The target was an Mcm6 C-terminal winged-helix domain-containing protein from Strongyloidea: MIDPSKLKITFEKYKRLADMLVLHMRSDEEGVDEEEYEGVRQDSLIDWYLEMIEGDLESEEDLNIQRTICQRVIRRLVTEDHVLIEMDSDEKNPLLCVHPNYVVTDQ

The starting binder was a nanobody: QVQLVETGGGSVQAGDSLTLSCAASERIENLFAIGWYRQVPGKEREPVAALFGLDGDRNYADSVEGRFTISRDNAKNTMYLRMSSLKPEDTAVYYCAAFTEILEDDGEDYWGQGTQVTVSS

The two are predicted to dock like this:
Amino acid sequence: MIDPSKLKITFEKYKRLADMLVLHMRSDEEGVDEEEYEGVRQDSLIDWYLEMIEGDLESEEDLNIQRTICQRVIRRLVTEDHVLIEMDSDEKNPLLCVHPNYVVTDQ
Amino acid sequence: QVQLVETGGGSVQAGDSLTLSCAASERIENLFAIGWYRQVPGKEREPVAALFGLDGDRNYADSVEGRFTISRDNAKNTMYLRMSSLKPEDTAVYYCAAFTEILEDDGEDYWGQGTQVTVSS
Repeated sequence: MIDPSKLKITFEKYKRLADMLVLHMRSDEEGVDEEEYEGVRQDSLIDWYLEMIEGDLESEEDLNIQRTICQRVIRRLVTEDHVLIEMDSDEKNPLLCVHPNYVVTDQ
Repeated sequence: QVQLVETGGGSVQAGDSLTLSCAASERIENLFAIGWYRQVPGKEREPVAALFGLDGDRNYADSVEGRFTISRDNAKNTMYLRMSSLKPEDTAVYYCAAFTEILEDDGEDYWGQGTQVTVSS
């Protein structure tokens, strides 16, 4: 059984996941003219992440856990750390972009 | 402060059914999972059932799978544990919990006070 009380991540894991998402989103932004860039849908960003870690997933149960973690990390990046910005008011699948002033560090 | 209150515990006979309720005092923002746990005196609290996300996967301990069902009514801010085919080994204090924080150093996790379930042979 998957115990949600033990489903916590370290800040190191959080930072790695956040960096993966931000770098992907910025790569996606660079492929489009600045005036045409609209951001990335949350569900699309999550699906991308799950595809990147697919080799590490052992079951559908693992997939659902990692989806939940990713959803929660994105939420924290928006509401607490302000790394991501919601571009619309879609409550279930917001359009997201990286804050213009945010810089990914290797430290 | 959000408070969780369990109700529905009691004494029953083996083979009976019982439904536990857990009402939250207000809507919980950023909820990623809810769970039911149980504890027998002198032992560690153990997970029984979990529900991830709004309509996500339901997960059960092997000892209760097929007999227990976790559910949630978002309109009432209430979660449930439907227990059927109860056995004496299901005797324990049952706790509900709601989880909002993913970082291990932060925790605004909410726990109820517990409700006793006693199953006699």

The site combined the target's N-terminal stretch, Met1 to Tyr14, with a helix bearing Arg72 and Arg76. The binder's Ala33, Ala50, Phe52 and Phe99 surrounded target Pro4, while its CDR3 loop paired with the backbone of target Ile9 and offered acidic side chains to target Lys8 and Arg76.

Every structure and effect on binding described here was computed, not measured. Each mutant was compared with the parent sequence, the best design so far, and its replacements were kept only if predicted binding improved.

The first mutant combined I102F and D106E, and predicted binding remained about that of the parent sequence. In CDR3, Phe102 kept the backbone hydrogen bond to target Ile9 but exchanged contact with target Leu7 for Val73. Glu106, one methylene longer than aspartate, preserved the salt bridge to target Arg76.

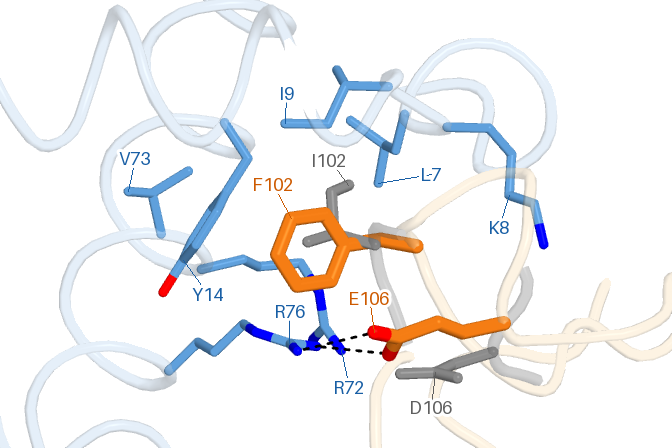
I102F and D106E near target Ile9, Val73 and Arg76, with old side chains gray, new ones orange and target residues blue. Throughout, dashed lines are the polar contacts of just the one model drawn; some don't hold up in repeat predictions, and the text doesn't count them.

Judged against the parent sequence, the F99H and I102F mutant's modelled hold was neither firmer nor looser. His99 in CDR3 lay against target Pro4 and Ser5 as phenylalanine had, suggesting that a more polar ring could serve. Phe102 reached target Tyr14 and Val73, but binder Glu101 lost its salt bridge to target Arg76.

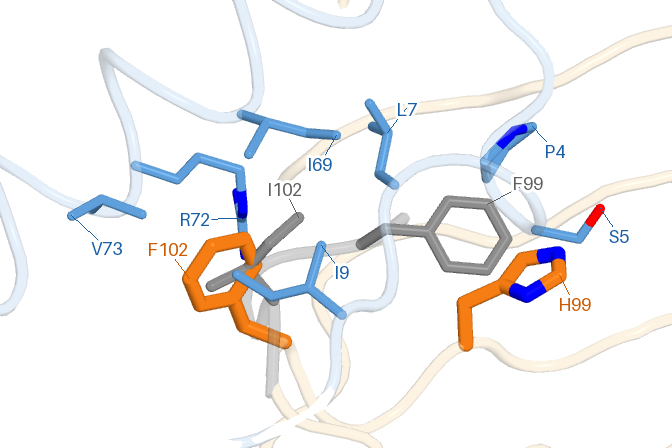
F99H and I102F with target Pro4, Ser5, Ile9 and Val73.

The F99H and E108P form of the binder was predicted to grip the target far less tightly. Glu108 in CDR3 had made no lasting target contact, and the mutant could not be placed reliably. Proline restricts the backbone and may have disturbed the loop, but neither replacement could be blamed alone.

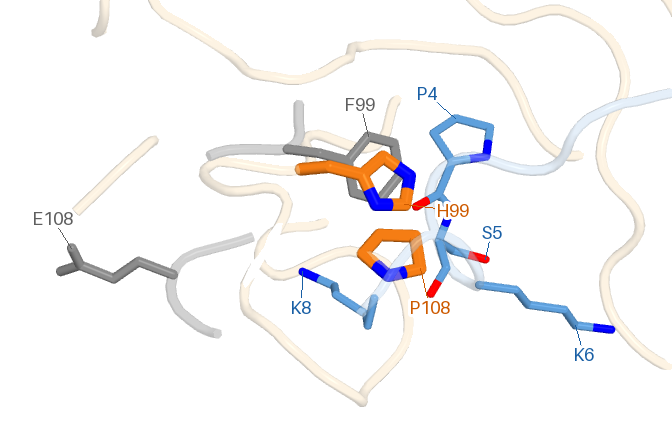
F99H and E108P laid onto the parent's pose, near target Pro4, Ser5 and Lys8.

Under F99G and I102F, computed binding was worse. No dependable pose emerged. Since Phe102 had been tolerated twice, suspicion fell on glycine, which has no side chain to cover target Pro4 and Ser5 and makes a backbone more flexible.

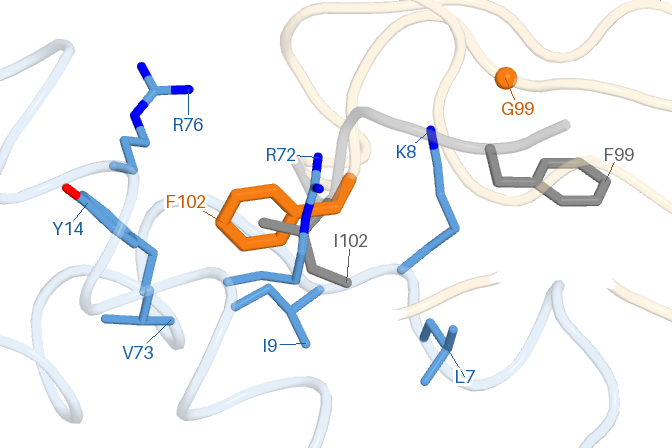
The F99G and I102F mutant around target Leu7, Ile9 and Arg72.

With N30H and F99H in place, predicted binding was about the same as for the parent sequence. Position 30 in CDR1 went from grazing target Arg72 to grazing target Glu80, while His99 again preserved the packing against target Pro4 and Ser5.

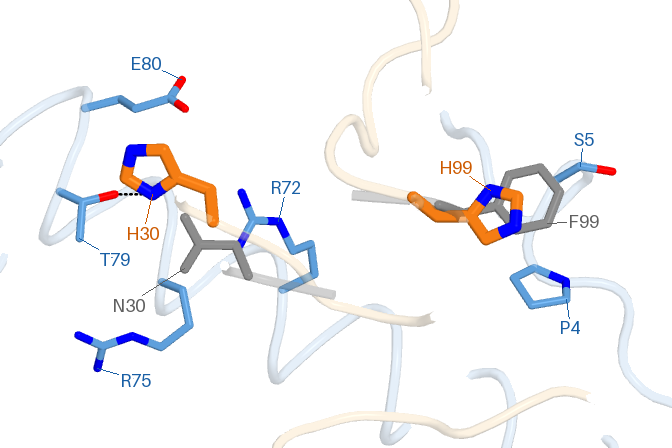
N30H and F99H with target Pro4, Ser5, Arg72 and Glu80.

When introduced together, F99D and D106G impaired modelled binding. The pose was uncertain, leaving only the old contacts as a guide. Aspartate put a charge where a ring had covered target Pro4, and glycine removed an acid paired with target Arg76, so either could have been costly.

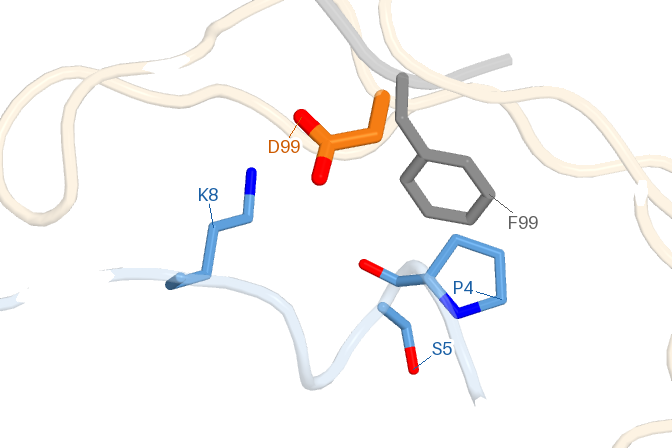
F99D laid onto the parent's pose, beside target Pro4, Ser5 and Lys8.

Next came N30S and F52Y, which left predicted binding essentially unchanged. The backbone of Ser30 hydrogen-bonded to target Arg72. In CDR2, Tyr52 retained the ring's contacts with target Ile2, Pro4 and Leu7, and added a hydrogen bond to the Ile2 backbone. Such bonds replace bonds to water, which may explain why they brought no clear gain.

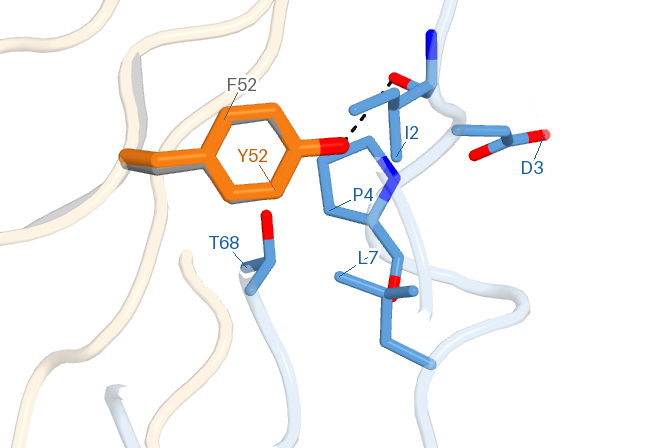
F52Y near target Ile2, Pro4, Leu7 and Thr68, with the old binder laid onto the new pose.

Compared with the parent sequence, the D57E and F99L mutant had much the same computed hold. The longer Glu57 in CDR2 hydrogen-bonded to target Asn64, which aspartate had only brushed. Leu99 still covered target Pro4 and Ser5, suggesting that this contact did not require an aromatic ring.

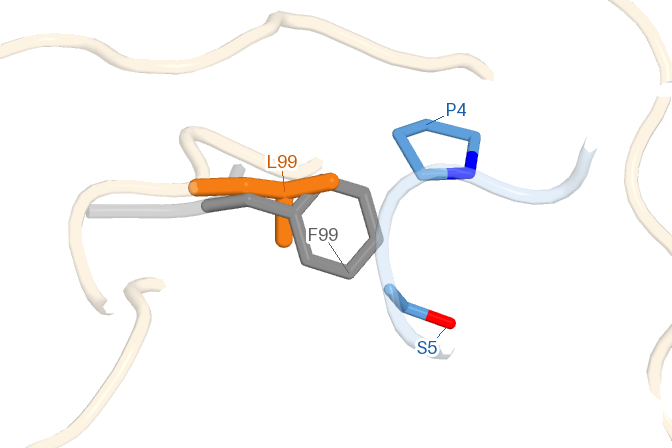
F99L beside target Pro4 and Ser5.

The I102F and E108P form was predicted to grip the target more tightly, and it became the parent sequence. Where isoleucine had touched target Leu7, Ile9 and Arg72, the larger Phe102 spanned Ile9, Tyr14, Arg72, Val73 and Arg76. Pro108 made no stable target contact. Neither replacement had brought a gain with other partners, so perhaps proline favored a loop shape that suited the ring.

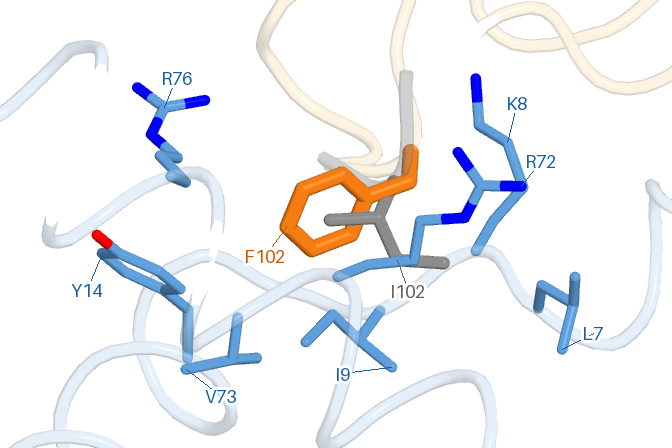
I102F among target Ile9, Tyr14, Arg72, Val73 and Arg76.

Under L54F and L103M, predicted binding was far worse. Leu54 in CDR2 had rested on target Arg72 and Arg75, and Leu103 in CDR3 on target Ile9, Tyr14 and Arg76. Both replacements remained hydrophobic, which pointed to a problem of shape, although no trustworthy pose was available to locate it.

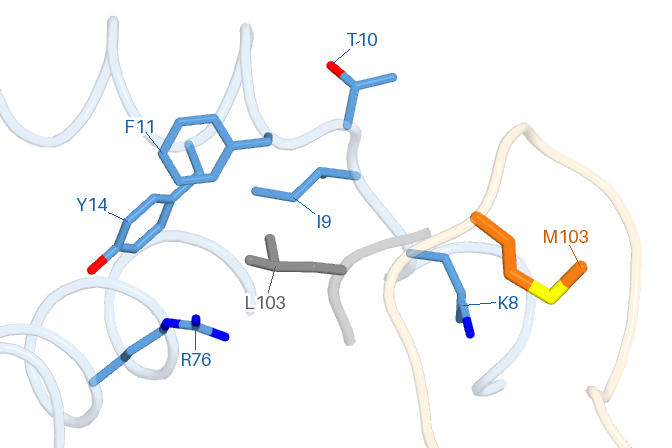
L103M laid onto the parent's pose, near target Ile9, Tyr14 and Arg76.

With L54I and F99L in place, modelled binding was weaker than for the parent sequence. Isoleucine branches closer to the backbone than leucine, and Ile54 no longer rested on target Arg72 and Arg75. Leu99 still covered target Pro4 and Ser5, but hydrogen bonds to target Ile2 and Lys8 disappeared elsewhere. The earlier tolerance of Leu99 made Ile54 the likelier cause, without proving it.

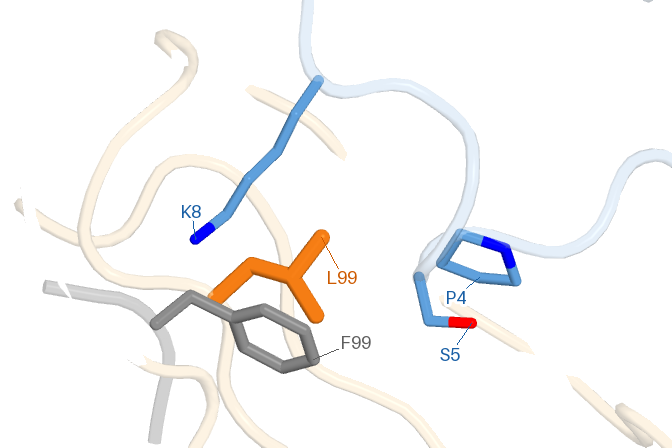
F99L with target Pro4, Ser5 and Lys8.

Introduced alone, D109T improved predicted binding and was carried forward. Asp109 in CDR3 had formed a salt bridge with target Lys8, whereas threonine only grazed that residue. The contacts did not explain the gain, though a salt bridge can contribute little once the cost of stripping water from its charges is paid.

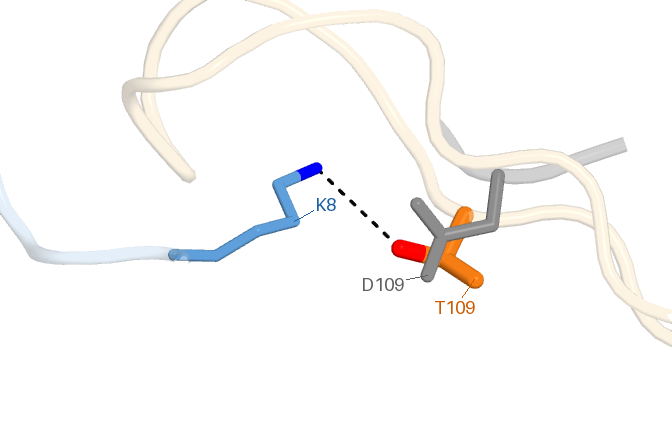
D109T beside target Lys8.

For F32A with N59L, computed binding deteriorated sharply relative to the parent sequence. Phe32 in CDR1 had linked both parts of the site through target Leu7, Lys8 and Arg72, while Asn59 in CDR2 only skimmed target Met1 and Ile2 in this parent. Losing the ring seemed the likelier explanation, but the replacements were not separated and no reliable pose was found.

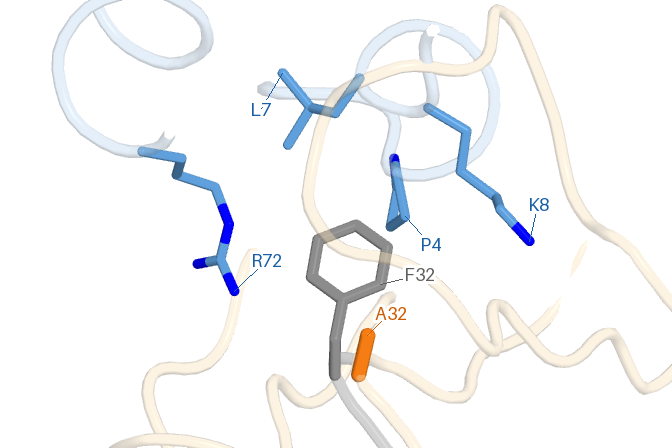
F32A laid onto the parent's pose, near target Leu7, Lys8 and Arg72.

Judged against the parent sequence, the T109L mutant's predicted hold was far looser. Leu109 found no steady partner, and binder Phe32 lost its contact with target Lys8. With threonine ahead of both aspartate and leucine, the position appeared to prefer a small, polar, uncharged side chain.

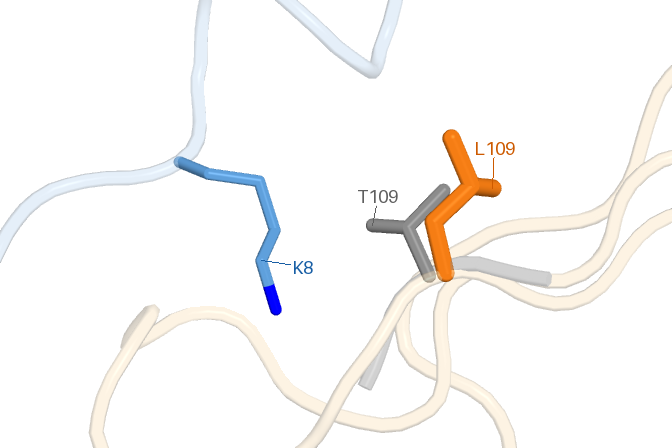
T109L beside target Lys8.

The F99H and D106E form was expected to grip more tightly, and both replacements were kept. His99 maintained the packing on target Pro4 and Ser5, Glu106 maintained the salt bridge to target Arg76, and binder Asp105 gained contact with target Thr10. A subtle adjustment of CDR3 may have been responsible. His99 and Pro108 had fared very poorly as a pair in the starting sequence, so their effect evidently depended on the rest of the loop.

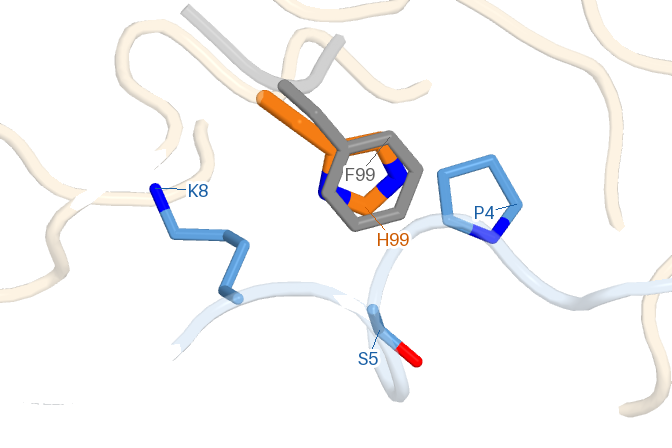
F99H with target Pro4, Ser5 and Lys8.

Under E106M, modelled binding was far worse. Methionine is similar to glutamate in length but uncharged, and the salt bridge to target Arg76 vanished, along with binder Glu101's backbone hydrogen bond to target Lys8. This single replacement suggested that an acid at position 106 helped anchor the loop.

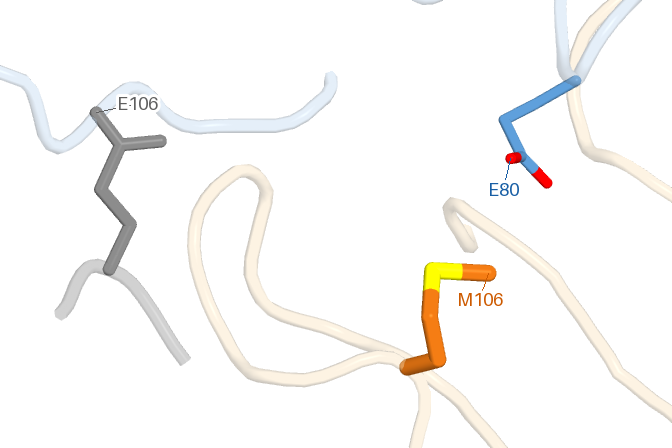
E106M near target Glu80, with the old binder laid onto the new pose.

The best design carried F99H, I102F, D106E, E108P and D109T: QVQLVETGGGSVQAGDSLTLSCAASERIENLFAIGWYRQVPGKEREPVAALFGLDGDRNYADSVEGRFTISRDNAKNTMYLRMSSLKPEDTAVYYCAAHTEFLEDEGPTYWGQGTQVTVSS

All five replacements lay in CDR3. Predicted binding was far better than at the start, although the modelled interface was only moderately certain.

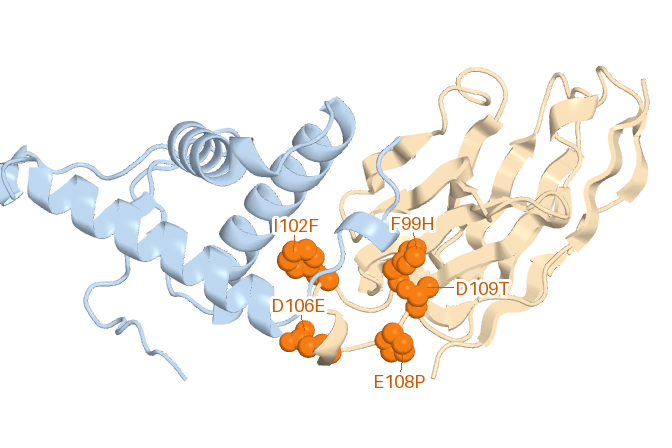
The final complex, with the target pale blue, the binder pale orange and side chains that differ from the start as orange spheres.

Overall, the predictions favored a binder whose positions 102 and 104 paired with the backbone of target Ile9, supported by hydrophobic side chains: Phe102 against target Ile9, Arg72 and Val73, and Leu103 against target Tyr14 and Arg76. They favored an acid at binder position 106 for target Arg76, threonine at 109, and proline at 108 when accompanied by Phe102. Target Pro4 was best met by the binder's Ala33, Ala50 and Phe52, with a side chain large enough to pack, such as histidine, at 99. Framework Tyr37 supplied a hydrogen bond to target Asp3, and the ring of binder Phe32 bridged target Leu7 and Arg72.

The clearest things to avoid in the binder were leucine at 109 and methionine at 106. Less certainly, because they came in pairs, the predictions also disfavored glycine or aspartate at 99, removing the ring at 32, and reshaping the leucines at 54 and 103.